The target is a bacterial ribosomal subunit interface protein: MSRLKINFETPQFTADKSLLDYISIKLAKAENYFDNIQSIDVYLKLENAGQIKDKQVDLKLRVPGKTLLASGADKSFEAAYDQAAGGLKKQILKYKERLRVSK

The starting binder is a nanobody, numbered sequentially along its chain: QVQLQESGGGLVQAGGSLRLSCAASGSWSNYIVMGWYRQAPGKEREFVAAITSSGLTDYADSVKGRFTISRDNAKNTVYLQMNSLKPEDTAVYYCAVLRRGPTLERYWGQGTQVTVSS

Predicted starting complex, target first:
Amino acid sequence: MSRLKINFETPQFTADKSLLDYISIKLAKAENYFDNIQSIDVYLKLENAGQIKDKQVDLKLRVPGKTLLASGADKSFEAAYDQAAGGLKKQILKYKERLRVSK
Amino acid sequence: QVQLQESGGGLVQAGGSLRLSCAASGSWSNYIVMGWYRQAPGKEREFVAAITSSGLTDYADSVKGRFTISRDNAKNTVYLQMNSLKPEDTAVYYCAVLRRGPTLERYWGQGTQVTVSS
Repeated sequence: MSRLKINFETPQFTADKSLLDYISIKLAKAENYFDNIQSIDVYLKLENAGQIKDKQVDLKLRVPGKTLLASGADKSFEAAYDQAAGGLKKQILKYKERLRVSK
Repeated sequence: QVQLQESGGGLVQAGGSLRLSCAASGSWSNYIVMGWYRQAPGKEREFVAAITSSGLTDYADSVKGRFTISRDNAKNTVYLQMNSLKPEDTAVYYCAVLRRGPTLERYWGQGTQVTVSS
């Protein structure tokens, strides 16, 4: 039985419950894509103060032999997460394809 | 350690219904996401449905409109109502929780068999 550890890091603020719930349920659903995941770190950052797209999400996904990284930035953390998750999905598919070709 | 006890699995004809239950030990406030996954023989485990402590739900596309997840906070129990069952729904169904702590860890139940005959 695999065990997935999820770490949230919010260095500049306290994330509200609805934001953490949004990301948590989306991560639970995304497990279909995340074979052999050792951990995932979710960084919620405020970047580019005074700009419209100042919410940043960084995702670090640890898999055997590699760390996959994706980022998103938008007007809300939810939208930034969705952007980062889309990028991470592409990297997971590439990682899985590389394993399949490596005989 | 988190203790999860599934119940409600069994054999049912296509078109029928089952209700799965999962009782979790400890304080309900420690579980951020509770949900159900399933695994058919020879296939990877797949997400079925989840519900957060605030009541937010999500479903796999293959079960939307047929399955409903709900929770009873007083009993520390999550339910999966499965309607319009198809042979393709045949699998072992696992309850899972995401527990609050220094890190968020997922814990799994032992599973309950659901078999849908044509």

All structures and binding changes here come from computer predictions of the interface, not from measurements.

## V33P

The first variant altered V33, a CDR1 residue resting against the target's helical S24 and I25. Predicted binding fell relative to the starting design, our initial template. Proline's placement was uncertain, but its ring may have distorted the backbone supporting this contact.

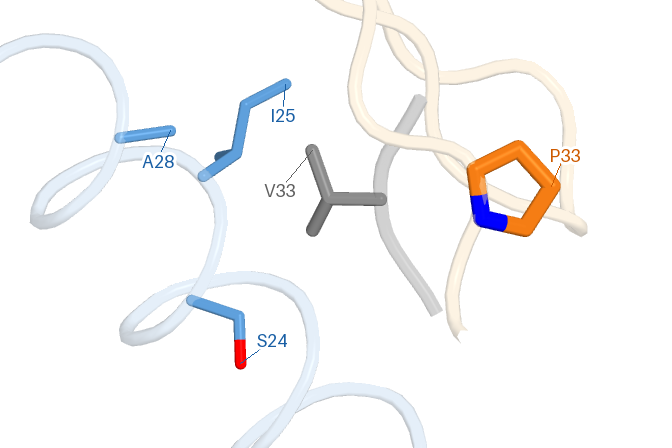
V33P laid onto the earlier pose near target S24, I25 and A28, with the old side chain gray, the new one orange and target residues blue. Each close-up shows one of several predicted models, with close polar atoms joined by dashes; the description keeps to bonds found in a majority of the models.

## L98H

In CDR3, L98 touched the target's strand residue I6. With L98H, predicted affinity stayed where it was. Histidine leaned against the target's A28 instead, and binder residues S53 and S54 gained hydrogen bonds to target D21, perhaps offsetting the lost contact.

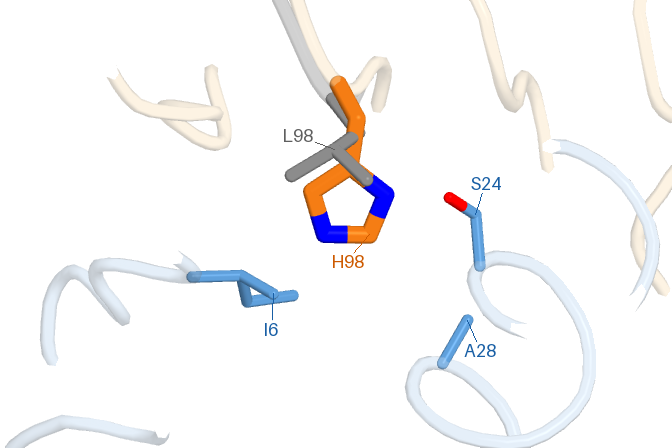
L98H beside target I6, S24 and A28.

## S53A

S53, in CDR2, hydrogen-bonded to the target's K17. Introducing S53A was a neutral change for modelled binding. Alanine made no lasting contact, suggesting that the serine's bond had contributed little.

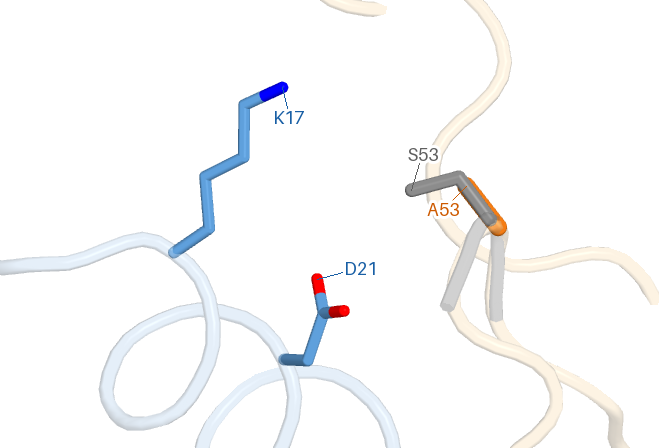
S53A near target K17 and D21.

## L56M

L56, also in CDR2, lay against the target's Y22 and I25. The L56M variant came out level with the template in predicted affinity. Methionine kept only the Y22 contact, but another sizeable nonpolar side chain apparently sufficed.

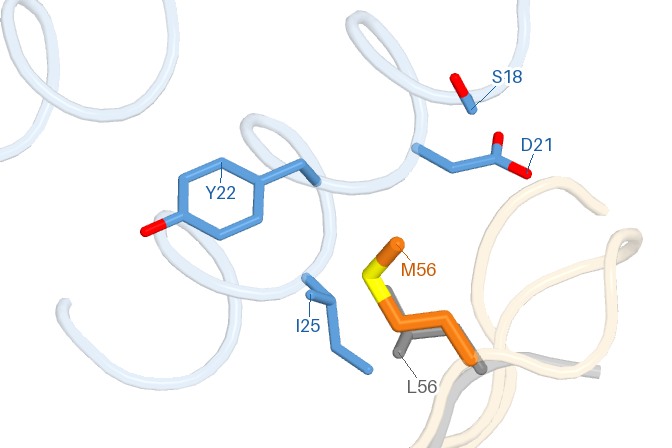
L56M with target S18, D21, Y22 and I25.

## L56G

L56G removed that leucine side chain from Y22 and I25 altogether. Next to the template, this variant was predicted to bind far worse. No reliable pose emerged; glycine probably uncovered a nonpolar patch and may have loosened the loop.

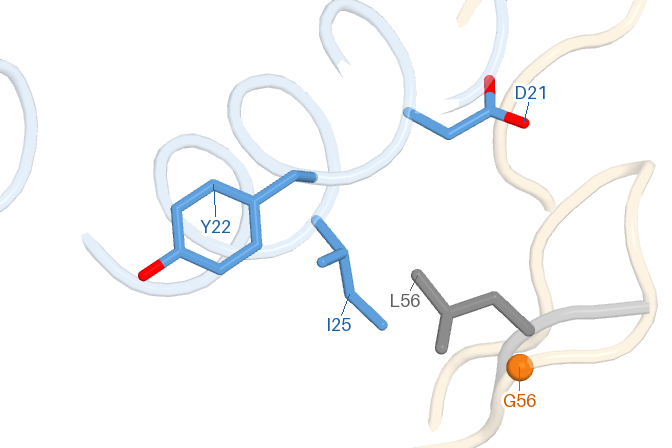
L56G near target D21, Y22 and I25.

## S53D

S53D put a negative charge in place of the serine bonded to the target's K17. The result was a predicted gain in binding, and this variant became the template. Aspartate formed a salt bridge with K17, which seemingly outweighed sitting near the target's similarly charged D21.

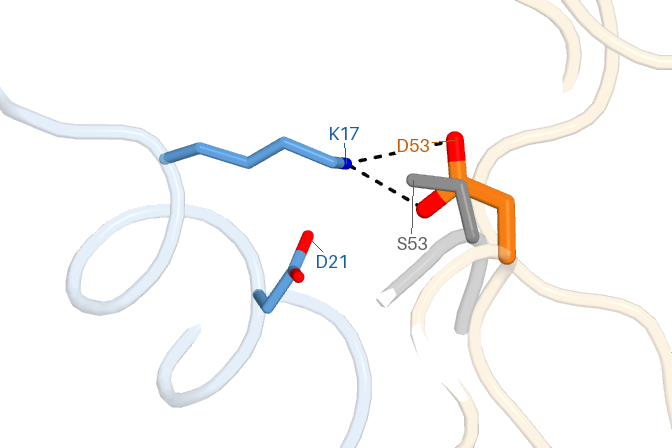
S53D with target K17 and D21.

## L56D/L98F

This variant replaced two leucines: L56, touching target I25 in the new template, and L98, touching target I6. Predicted affinity dropped sharply. Neither replacement could be placed with confidence. A charge against nonpolar I25 could be costly, as could crowding by phenylalanine, but the effects were not separated.

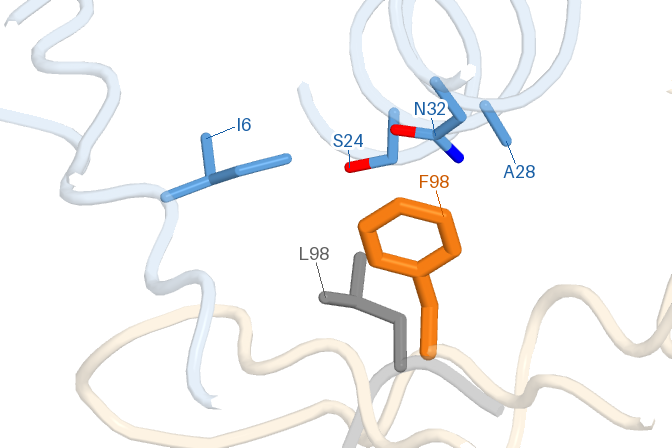
L98F near target I6, S24, A28 and N32.

## D58E

CDR2's D58 contacted the target's I25 and K29 and formed salt bridges with K26 and K29. D58E improved modelled binding and joined S53D in the template. Glutamate kept both bridges while resting against I25 and K26, and framework residue F47 gained contact with target N32. The extra methylene may have let the charge reach the lysines more comfortably.

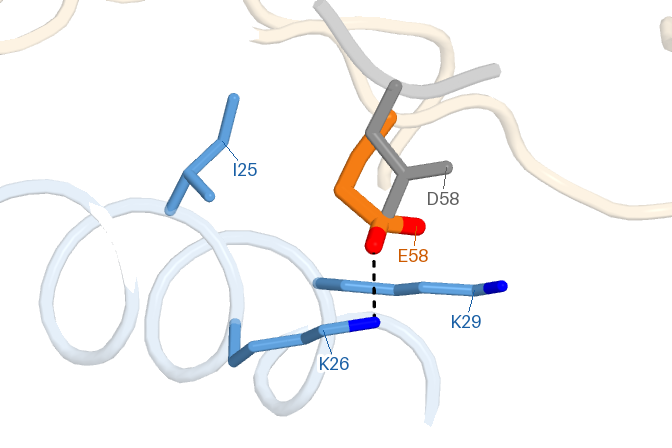
D58E with target I25, K26 and K29.

## T57I

The neighboring binder residue, T57, only grazed the target's I25. T57I left predicted affinity essentially unchanged. Isoleucine also just brushed I25, so its added hydrophobicity probably had little to act on.

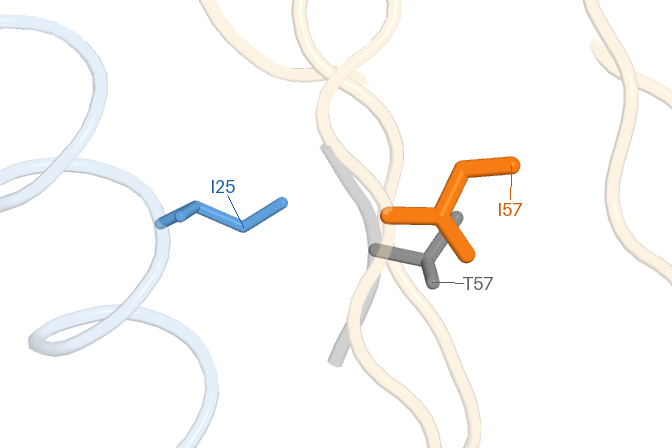
T57I near target I25.

## A50L

A50, in CDR2, held its methyl group against the target's I25. Compared with the template, A50L was predicted to bind much less well. Its pose was unreliable, though the likely explanation is that leucine was too large for a snug site.

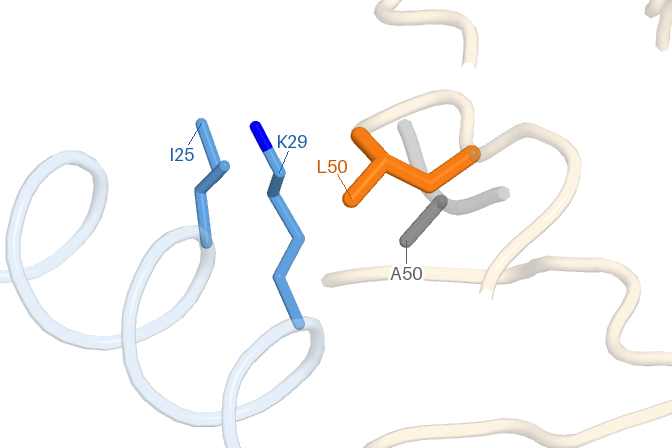
A50L near target I25 and K29.

## T52N/T103Q

T52 in CDR2 lay against target D21 and I25, while T103 in CDR3 touched target K5. Together, T52N/T103Q produced a loss in predicted binding. Q103 still touched K5, but N52 only skimmed D21, S24 and I25.

Other contacts shifted too: the binder's Y59 lost its backbone hydrogen bond to target K29, while S54 gained a hydrogen bond to target K17. Looser packing at 52 is a plausible cause, though neither mutation was tried alone.

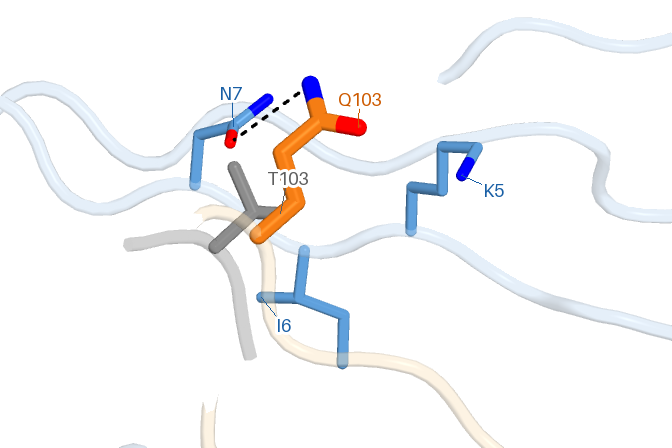
T103Q with target K5, I6 and N7.

## L56P/L104W

L56 rested on target I25, while CDR3's L104 touched target F8 and shared a backbone hydrogen bond with I6. With L56P/L104W, predicted affinity held steady. Proline made only glancing contact with I25. Tryptophan kept the backbone bond and spread across the target's I6, F8 and L20, and the binder's Y94 and W108 gained contacts at the target's N-terminus.

A gain at 104 may have balanced a loss at 56. Alternatively, proline's nonpolar ring may simply have been an adequate substitute.

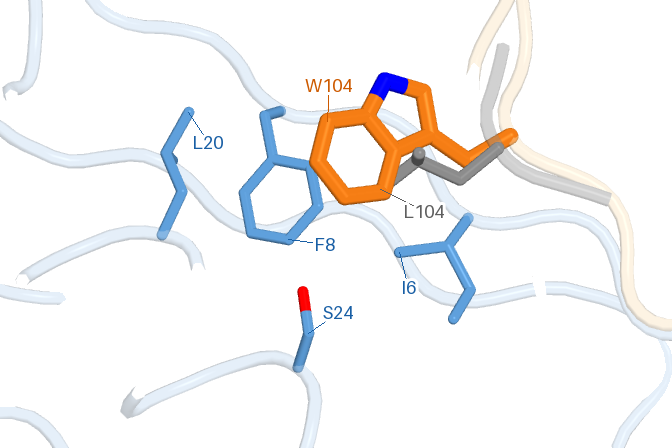
L104W with target I6, F8, L20 and S24.

## R100E

In CDR3, R100 sat near the target's K17, positive beside positive. Reversing the charge with R100E was neutral for predicted binding. Glutamate found no stable partner, and new contacts elsewhere, including a hydrogen bond from binder T103 to target N7, brought no net benefit.

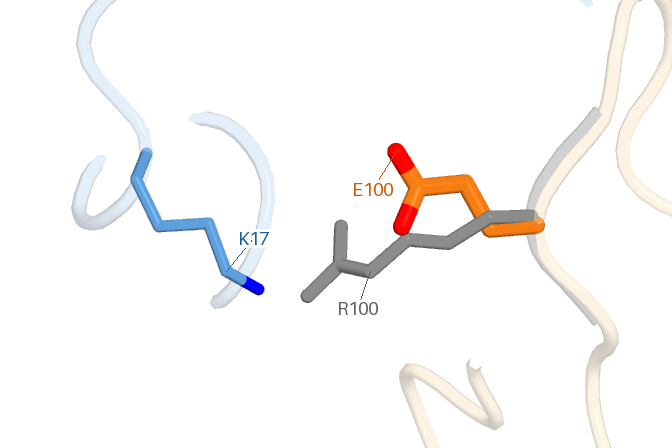
R100E near target K17.

## R100L

R100L replaced the same arginine near K17 with an uncharged side chain. Modelled affinity again matched the template's. Leucine also made no persistent contact, and the two variants together suggest that the repulsion had been minor.

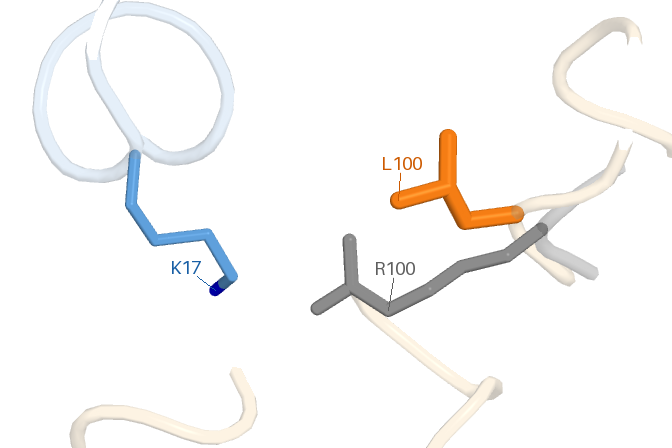
R100L near target K17.

## S54K

CDR2's S54 hydrogen-bonded to the target's D21. The S54K variant was predicted to bind worse than the template. Lysine lay against the target's K17 rather than pairing with D21, so it probably paid for both a lost bond and a nearby positive charge.

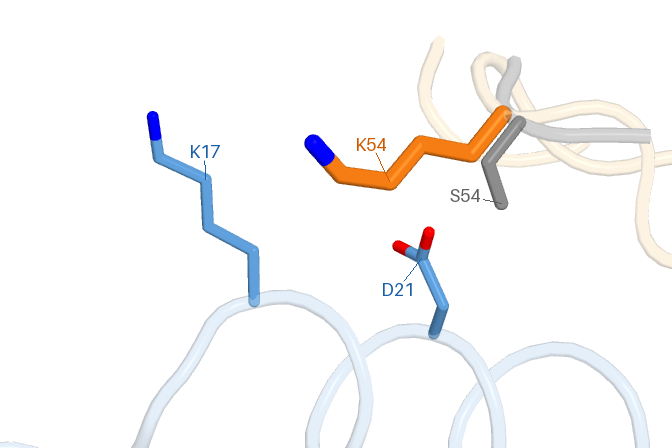
S54K with target K17 and D21.

## S54D/P102E

Here acids replaced both S54, the partner of target D21, and CDR3's P102, which brushed target N7. The result was weaker predicted binding. D54 formed a salt bridge with target K17 but sat near negative D21, while E102 found no regular partner.

Both substitutions at 54 thus gave up the D21 hydrogen bond, which may be the shared cause, although P102E could have contributed here.

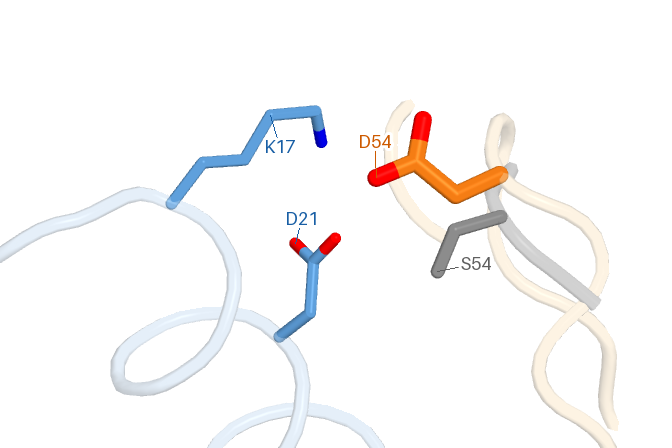
S54D with target K17 and D21.

## I32V/R106Q

CDR1's I32 touched target D21. CDR3's R106 lay against target L4, bonded to it backbone to backbone, and formed a salt bridge with target E31. With I32V/R106Q, predicted affinity rose, and both mutations entered the template.

V32 only grazed D21, while Q106 kept the L4 interactions and reached E31 through a hydrogen bond. These contacts do not explain the gain, and neither mutation can be credited alone.

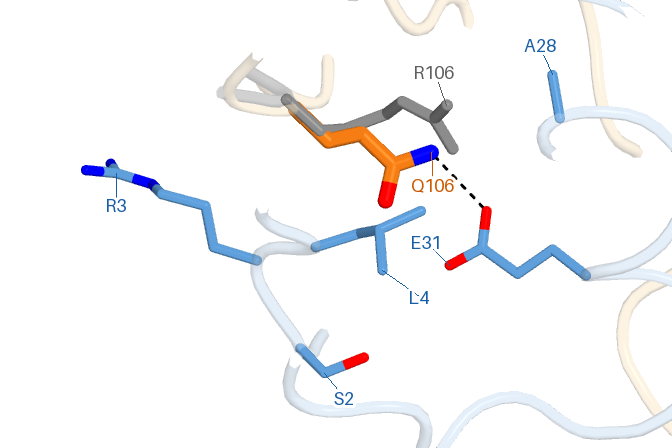
R106Q with target S2, R3, L4, A28 and E31.

## D53N

D53N neutralized the aspartate that bridged to target K17 and sat near D21. It was a setback for modelled binding. Asparagine hardly reached K17, although binder L56 regained contact with target Y22. Since the two side chains are similar in size, this points to charge as the useful feature at 53.

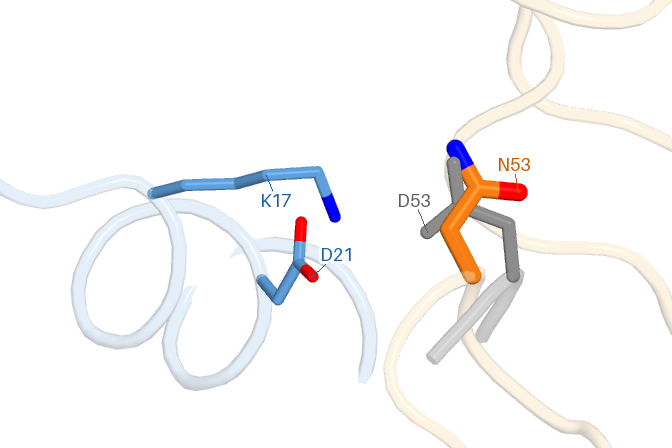
D53N with target K17 and D21.

## W28T

W28, in CDR1, had no consistent contact with the target. W28T made no appreciable difference to predicted affinity. Threonine also stayed clear, as expected for a position outside the interface.

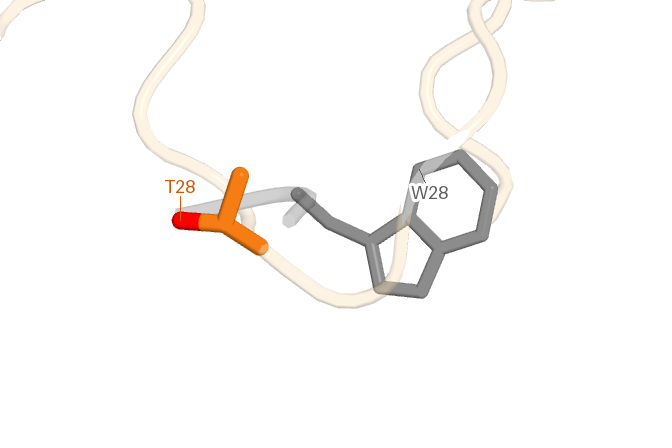
W28T, with no target residue close enough to draw.

## What the target wants

The best design carried I32V/S53D/D58E/R106Q and was predicted to bind far better than the starting nanobody, with moderate confidence in its modelled interface.

Its sequence is: QVQLQESGGGLVQAGGSLRLSCAASGSWSNYVVMGWYRQAPGKEREFVAAITDSGLTEYADSVKGRFTISRDNAKNTVYLQMNSLKPEDTAVYYCAVLRRGPTLEQYWGQGTQVTVSS

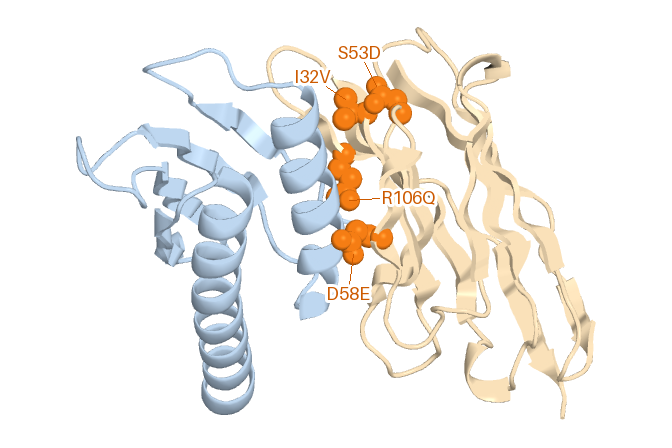
The final complex, with the target pale blue, the binder pale orange and side chains that differ from the start as orange spheres.

The predictions favor a close, largely nonpolar fit around the target's I25, supplied by the binder's V33, A50, T52 and L56. Position 50 appears to need a small side chain, and 56 a nonpolar one, with methionine serving as well as leucine.

Along the same helix, they favor acids that reach the target's lysines: D53 for K17, and E58 for K26 and K29. Position 54 did best as a small, neutral serine bonded to target D21.

On the target's N-terminal strand, the best model paired the backbones of binder L104 and Q106 with I6 and L4, while the binder's Y37, R45 and Q106 engaged the helical E31. Glutamine at 106 was favored together with valine at 32. The substitutions tried at binder positions 28, 57 and 100 offered no predicted advantage.

The predictions argue against proline at 33, bulk at 50, glycine at 56 and lysine at 54. Asparagine at 52 and aspartate at 54 or 56 also look risky, though each was tried only alongside another mutation.